Researcher: The target is a rhodanese domain-containing protein from Flavobacteriales, with this sequence: MKTICPKECKLKMQDNPSLKVVDIREAFEYEFCNLGNVHIPMQDFLDNVDSLDKTKTYVLMCKSGNRASALANLLICEKGLNNILVMEGGIMGWKEKNDPSLNIE

The starting binder is a nanobody, numbered sequentially along its chain: QVQLVESGGGLVQAGGSLRLSCGASGTISSLYYVGWYRQASGKQRELVASIYIGDDTSYADSVKGRFTISRDNAKNTVYLQMNSLKPEDTAVYYCKAGQWRRGRNYQYWGQGTQVTVSS

The predicted pose of the binder on its target:
Amino acid sequence: MKTICPKECKLKMQDNPSLKVVDIREAFEYEFCNLGNVHIPMQDFLDNVDSLDKTKTYVLMCKSGNRASALANLLICEKGLNNILVMEGGIMGWKEKNDPSLNIE
Amino acid sequence: QVQLVESGGGLVQAGGSLRLSCGASGTISSLYYVGWYRQASGKQRELVASIYIGDDTSYADSVKGRFTISRDNAKNTVYLQMNSLKPEDTAVYYCKAGQWRRGRNYQYWGQGTQVTVSS
Repeated sequence: MKTICPKECKLKMQDNPSLKVVDIREAFEYEFCNLGNVHIPMQDFLDNVDSLDKTKTYVLMCKSGNRASALANLLICEKGLNNILVMEGGIMGWKEKNDPSLNIE
Repeated sequence: QVQLVESGGGLVQAGGSLRLSCGASGTISSLYYVGWYRQASGKQRELVASIYIGDDTSYADSVKGRFTISRDNAKNTVYLQMNSLKPEDTAVYYCKAGQWRRGRNYQYWGQGTQVTVSS
């Protein structure tokens, strides 16, 4: 399982159109606070995993990184995917490194 | 195949507490998701609390600070501790589990348990 720190992720998002950050949190978590990125709750992500674009790199983001790490491990072990990264510390890590003004409940 | 059985529902006065249990047959360690949902009469079923593989949790705003979801792997059971209950919490409570098995996503529902909060 590979990870990316929020600072590096922010920089790569500006220059790399093949890198997609996916918020895998529940709808009420996303509605409260989000980064404006693609939102696909974990269960929906799993339902559609065979439709993922192999030319993209997906950065999974959850609250703290725990959900995203568990999902990435399942995908690697069960599907052999190699285009999955986990954002270190999730949206909380993003707050800490990139935007301390975020209010995350 | 996983079977889910809810228990612990009942009648309680406002301000009281109940603890719901969702017992699972089979291997609970293969469940990436367990969620508690509720459906009040005439309303759509709504997500109340979730616990994920890795023990991360999530709560609807209406229950934050009052409800706690937890897991006991030894008993193959997920709990919903409900404190400071309000009449608005009256509903049938369901557990739902997600299982990732051999590259496929399987979902299971329990039959539900009634919670009634009187004023």

Modeller: All the structures and changes in binding here are computed, not measured.

Researcher: If we swap in Y32W, does the binder hold onto the target any differently?

Modeller: Yes, its predicted hold weakens. The binder's Tyr32, in CDR1, rests against the target's Met42, Gln43 and Leu46. Tryptophan reaches the same residues, but the binder's Ile53 loses contact with the target's Ala70. The larger ring may nudge its neighbours out of place. The starting design remains the reference.

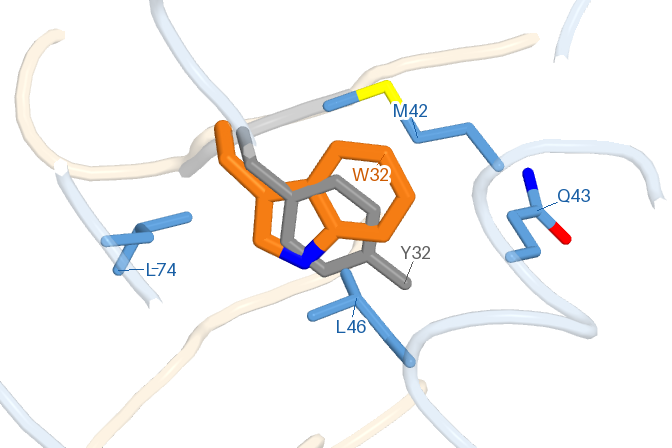
Y32W beside the target's Met42, Gln43, Leu46 and Leu74, with the old side chain gray, the new one orange and target residues blue. The close-ups each come from a single predicted structure, whose polar contacts are dashed; the text goes by what most predictions agree on, which may be fewer bonds.

Researcher: What happens to affinity when Y33V is introduced?

Modeller: Predicted affinity falls. The binder's Tyr33, also in CDR1, lies against the target's Gln43, and a short, branched valine probably cannot reach as far. The variant has no reliable modelled pose, so that is only an inference.

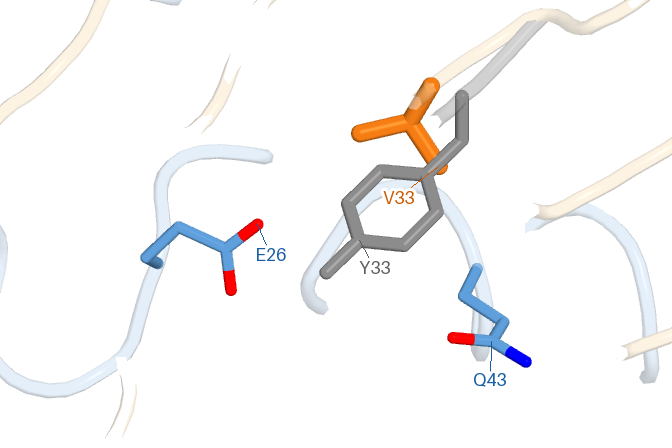
Y33V with the target's Glu26 and Gln43.

Researcher: Is the binder worse than the reference after Y52G?

Modeller: Yes, it is predicted to bind far worse. Tyr52 in CDR2 hydrogen-bonds to the target's Glu26 and nestles against Glu26, Met42 and Arg67. The variant cannot be placed with confidence, but glycine removes both ring and hydroxyl, presumably leaving a gap and a looser loop.

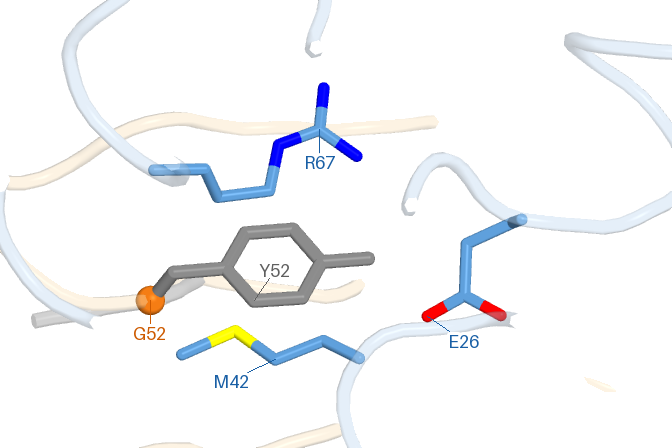
Y52G laid onto the earlier design's pose, with the target's Glu26, Met42 and Arg67.

Researcher: Is binding lost with W100F?

Modeller: No, there is a large predicted gain. Trp100 in CDR3 sits against the target's Leu46, Leu74, Glu78 and Lys79. Phenylalanine keeps all but Leu74, and the binder's Gly103 loses a backbone hydrogen bond to Lys79. Those losses don't explain the gain, though a smaller ring may fit more easily among the leucines and the greasy stems of the charged side chains. This becomes the reference.

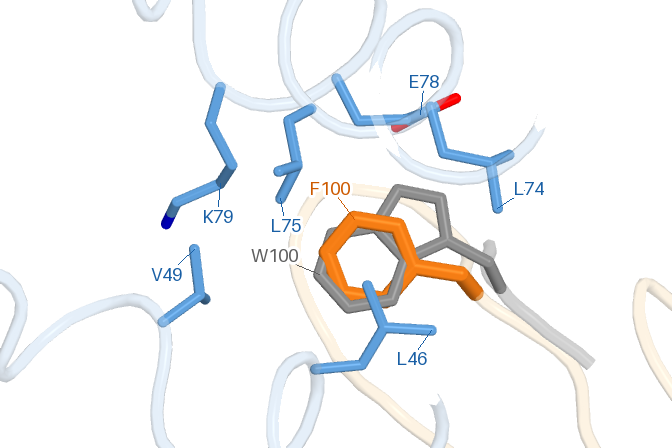
W100F among the target's Leu46, Val49, Leu74, Leu75, Glu78 and Lys79.

Researcher: Does S58P hurt or help?

Modeller: It helps, in the prediction. Ser58 in CDR2 hydrogen-bonds to the target's Glu29. Proline trades that bond for packing against Glu26, Phe28 and Glu29, and a nonpolar ring plausibly suits Phe28. The binder also gains hydrogen bonds from Tyr33 to the target's Gln43 and from Ser50 to Glu26, while its Asp56 loses touch with Asn66. The reference now carries W100F+S58P.

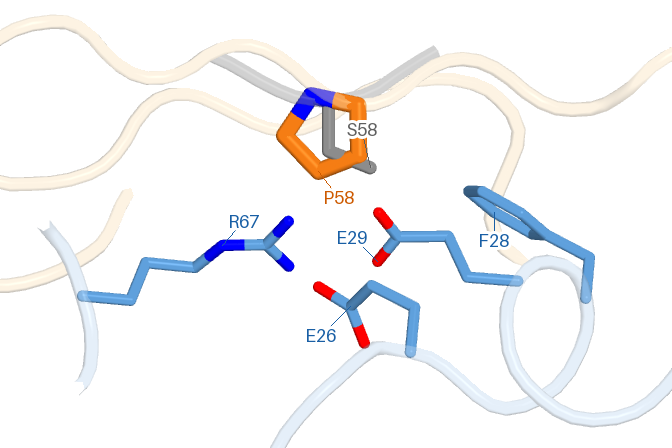
S58P beside the target's Glu26, Phe28, Glu29 and Arg67.

Researcher: With Y32F, does the binder's hold change?

Modeller: Yes, it is predicted to loosen greatly. In this reference, the binder's Tyr32 touches the target's Met42, Gln43, Leu46 and Leu74. Phenylalanine leaves Gln43 and picks up Ala70, while the binder's Tyr52 and Asn105 lose some packing. No hydrogen bond from the missing hydroxyl is evident, so the size of the drop is hard to explain. Tyrosine's size and polar tip may together seat the ring better than either replacement.

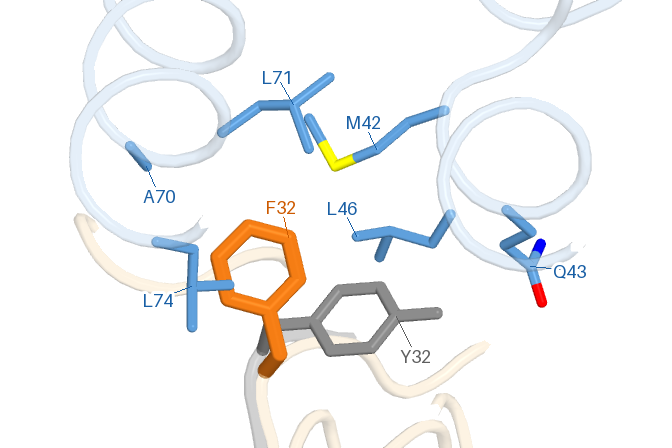
Y32F among the target's Met42, Gln43, Leu46, Ala70, Leu71 and Leu74.

Researcher: What does P58A do to affinity?

Modeller: Predicted affinity holds steady. Of proline's three target partners, alanine keeps only Phe28. The recently gained hydrogen bonds from the binder's Tyr33 and Ser50 disappear, and Asp56 regains the target's Asn66. This suggests those bonds are dispensable, and that a small nonpolar group against Phe28 may be enough. Proline stays.

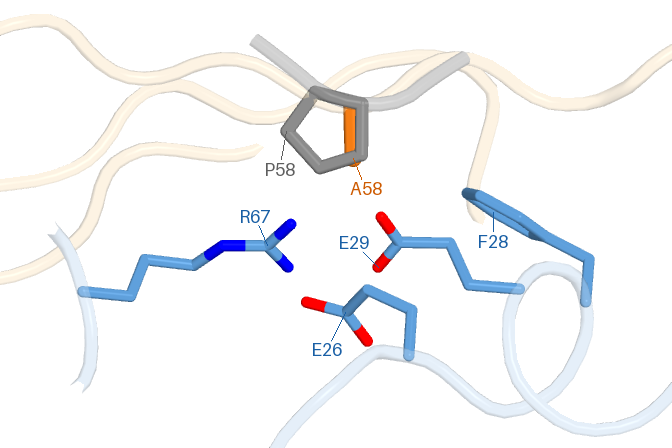
P58A beside the target's Glu26, Phe28, Glu29 and Arg67.

Researcher: Does G103I make a worse binder than the reference?

Modeller: Yes, much worse by prediction. Gly103 in CDR3 hydrogen-bonds through its backbone to the target's Glu78. Isoleucine packs against Glu78 and Lys79, but that bond is gone. Glycine probably permits a close approach or a backbone bend that a branched side chain prevents.

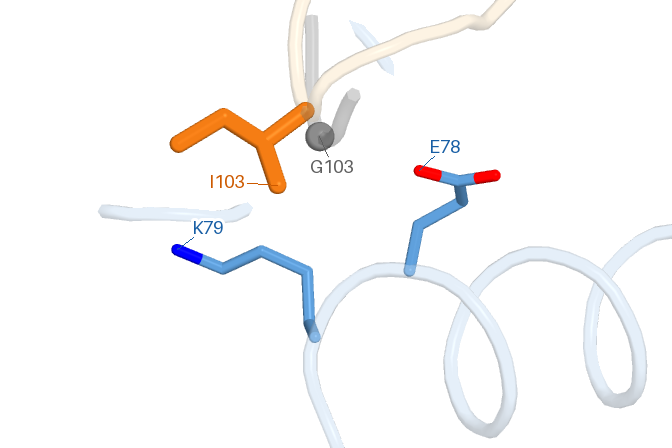
G103I beside the target's Glu78 and Lys79.

Researcher: Is any binding lost with R101S?

Modeller: No, predicted binding is preserved. Arg101 in CDR3 only grazes the target's Glu78, as does serine. Despite their opposite charges, arginine and glutamate form no salt bridge here, so there seems little to lose. The binder's Tyr33 drops its hydrogen bond to the target's Gln43, again at no apparent cost.

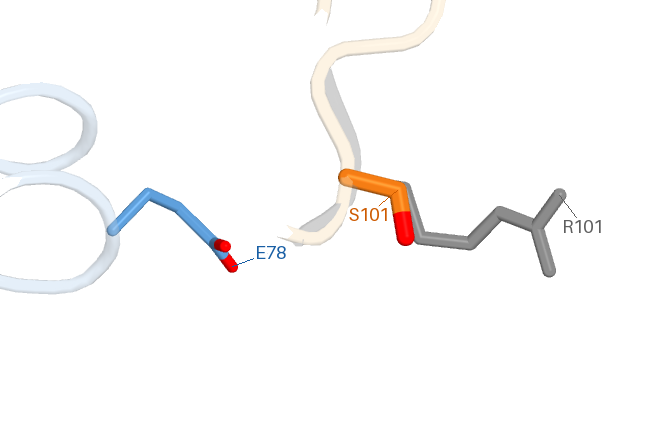
R101S near the target's Glu78.

Researcher: Does R101L hurt or help in this round?

Modeller: Neither, according to the prediction. Leucine makes the same glancing contact with the target's Glu78 as arginine. A hydrophobic side chain apparently finds nothing to bury itself against, and Arg101 stays.

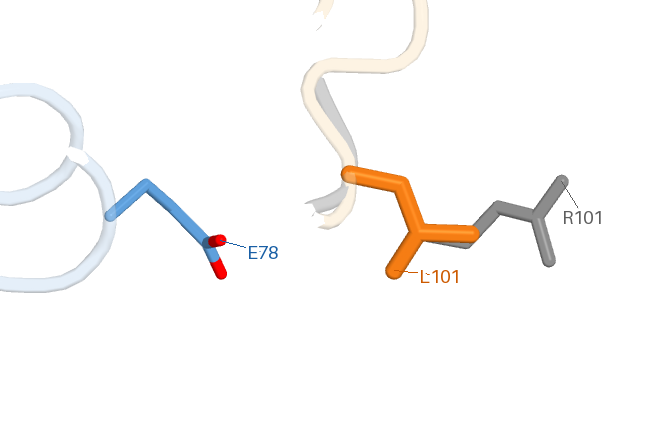
R101L near the target's Glu78.

Researcher: If we swap in Q107H, is the hold any different?

Modeller: Yes, it is predicted to hold on better. Gln107 in CDR3 hydrogen-bonds to the target's Asp47, and so does histidine, while the binder's Asn105 loses its packing against that aspartate. The contacts don't account for the gain, though the stiffer ring might present its hydrogen-bond donor more steadily. The reference becomes W100F+S58P+Q107H.

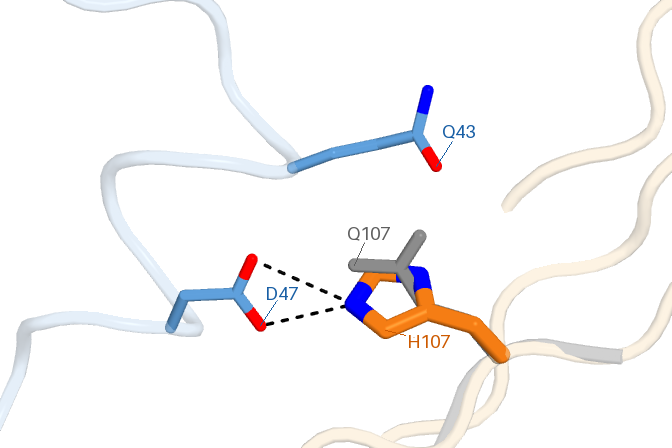
Q107H beside the target's Gln43 and Asp47.

Researcher: What happens to affinity with N105H?

Modeller: Computed affinity stays about level. The binder's Asn105, in CDR3, hydrogen-bonds to the target's Asp47 and to the backbone of Gln43, and leans on Leu46. Histidine keeps all of this and adds packing on Gln43. Elsewhere, the binder's Phe100 gains the target's Val49, while Tyr32 and Tyr52 lose some packing. Histidine seems to fill the same polar role, and asparagine stays.

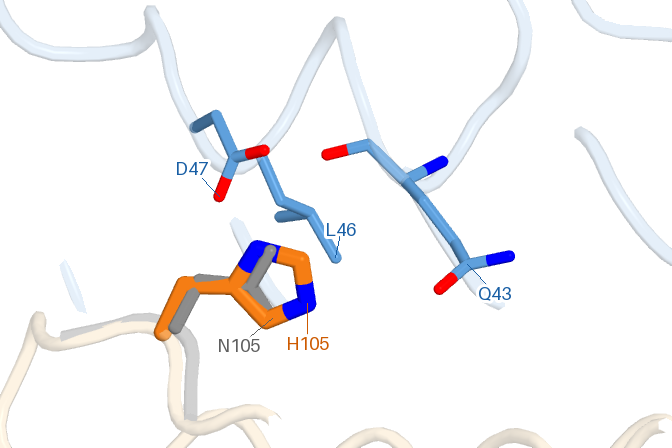
N105H beside the target's Gln43, Leu46 and Asp47.

Researcher: Is the binder worse after D56L?

Modeller: Yes, predicted binding is far worse. Asp56 in CDR2 lies against the target's Arg67 and forms a salt bridge with it. Leucine is similar in size but uncharged, which would leave the arginine without that partner. This is the likely cause, although the variant's pose is too uncertain to confirm it.

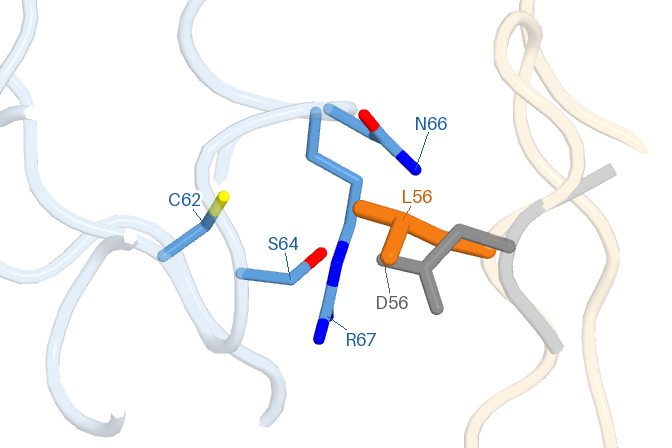
D56L laid onto the earlier design's pose, with the target's Cys62, Ser64, Asn66 and Arg67.

Researcher: Does R101K cost any binding?

Modeller: No, binding is expected to be preserved. Lysine keeps the positive charge and, like arginine, just brushes the target's Glu78. With charged, polar and hydrophobic residues all faring alike, this binder position looks peripheral.

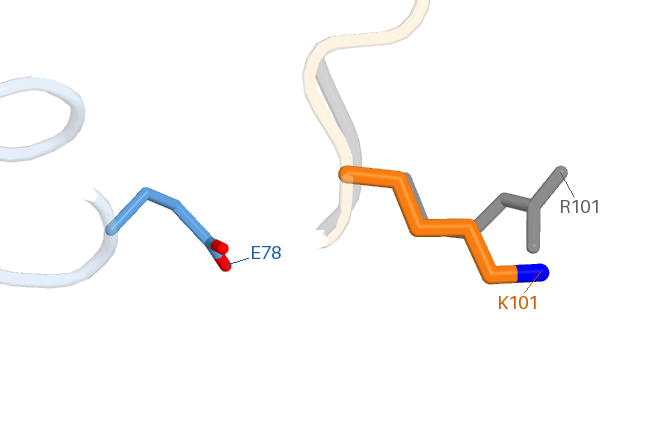
R101K near the target's Glu78.

Researcher: Does Y59V hurt or help?

Modeller: Neither, as modelled. Tyr59 in CDR2 has only marginal contact with the target's Phe28, and the same is true of valine. The binder's Phe100 picks up the target's Val49 without evident benefit. The tyrosine ring seems to contribute little to the interface, and the reference is unchanged.

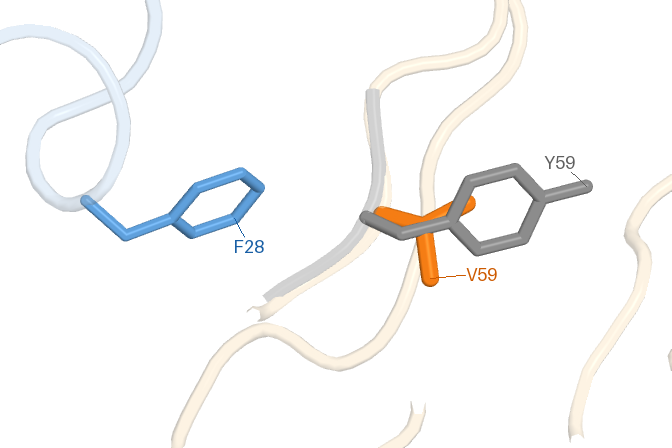
Y59V near the target's Phe28.

Researcher: If we swap in Y33W, does the binder hold on differently?

Modeller: Not really; the predicted hold is much as before. The binder's Tyr33 both packs against and hydrogen-bonds to the target's Gln43. Tryptophan keeps the packing but bonds to Glu26 instead. The binder's Tyr37 loses its bond to Gln43, and His107 gains packing on the target's Asp47. Given the valine result, a large aromatic side chain seems to matter more than any particular hydrogen bond. Tyrosine stays.

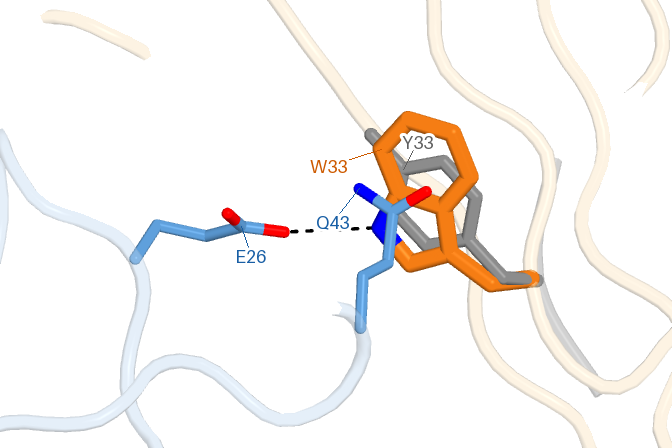
Y33W with the target's Glu26 and Gln43.

Researcher: What happens to affinity when N105L is introduced?

Modeller: Predicted affinity falls sharply. Leucine cannot make asparagine's hydrogen bonds to the target's Asp47 and Gln43 backbone, and instead rests against Met42 and Gln43. The whole pose shifts, with the binder's Tyr32 leaving the target's Gln43, Leu46 and Leu74 for Arg67 and Ala70. Those bonds probably help hold the nanobody in register.

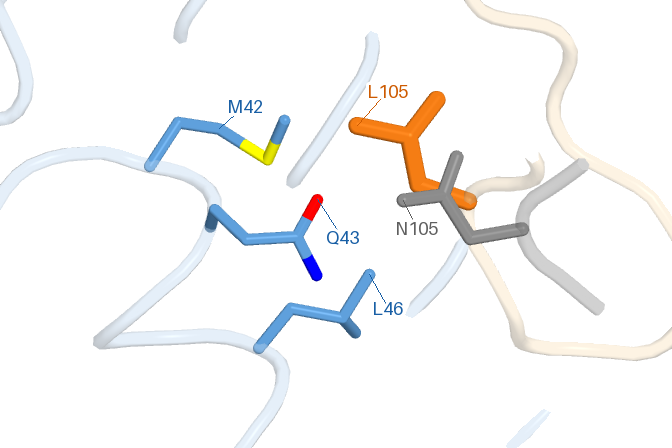
N105L with the old binder laid onto the new pose, beside the target's Met42, Gln43 and Leu46.

Researcher: Is the binder worse than the reference after N105Y?

Modeller: Yes, it is predicted to bind much worse. Tyrosine packs against the target's Gln43 and Leu46 and hydrogen-bonds to Gln43, but loses asparagine's bonds to Asp47 and the Gln43 backbone. The binder's Tyr32, Tyr33 and Tyr37 also lose contacts with Gln43, although Gly103 regains its bond to the target's Lys79. Polarity alone appears insufficient: asparagine and histidine make both bonds, whereas leucine and tyrosine make neither.

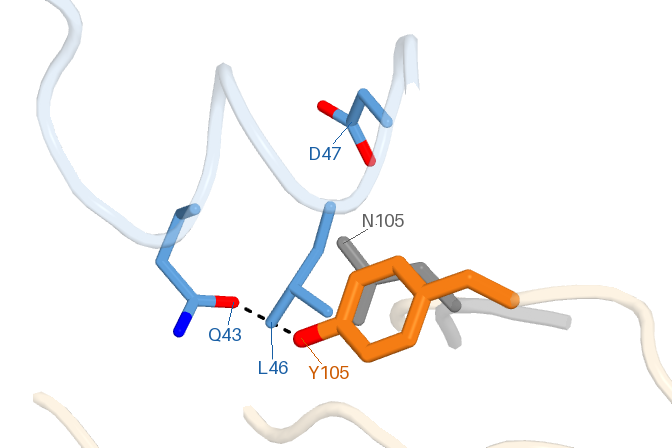
N105Y beside the target's Gln43, Leu46 and Asp47.

Researcher: Which design is best overall?

Modeller: The one carrying W100F+S58P+Q107H, which has a confidently modelled interface and is predicted to bind far better than the start. Its sequence is: QVQLVESGGGLVQAGGSLRLSCGASGTISSLYYVGWYRQASGKQRELVASIYIGDDTPYADSVKGRFTISRDNAKNTVYLQMNSLKPEDTAVYYCKAGQFRRGRNYHYWGQGTQVTVSS

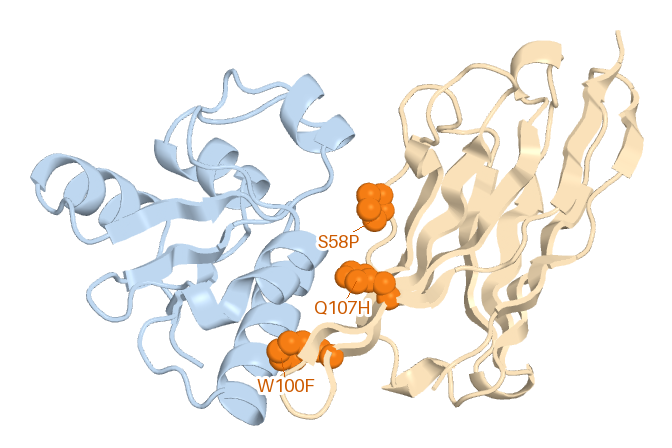
The whole final complex, with the target pale blue, the binder pale orange and the side chains that differ from the start as orange spheres.

Researcher: What does this target want from a binder?

Modeller: The predictions favor well-fitted aromatic rings on its largely helical surface. The binder does best with tyrosine at 32, against the target's Met42, Gln43, Leu46 and Leu74, and with phenylalanine rather than tryptophan at 100, near Leu46, Leu74, Glu78 and Lys79. Binder position 33 accepts tyrosine or tryptophan against Gln43, while Tyr52 both covers Met42 and Arg67 and bonds to Glu26. Proline or alanine at 58 suits the target's Phe28.

They also favor precisely placed polar groups: the binder's Asp56 opposite the target's Arg67, asparagine or histidine at 105 bridging Asp47 and the Gln43 backbone, histidine at 107 facing Asp47, and glycine at 103 for its backbone bond to Glu78. Binder positions 59 and 101 tolerate the substitutions tried.

The changes to avoid, by these predictions, are stripping the rings from 33 or 52, resizing Tyr32 or removing its hydroxyl, and putting bulky residues that break the polar contacts at 56, 103 or 105.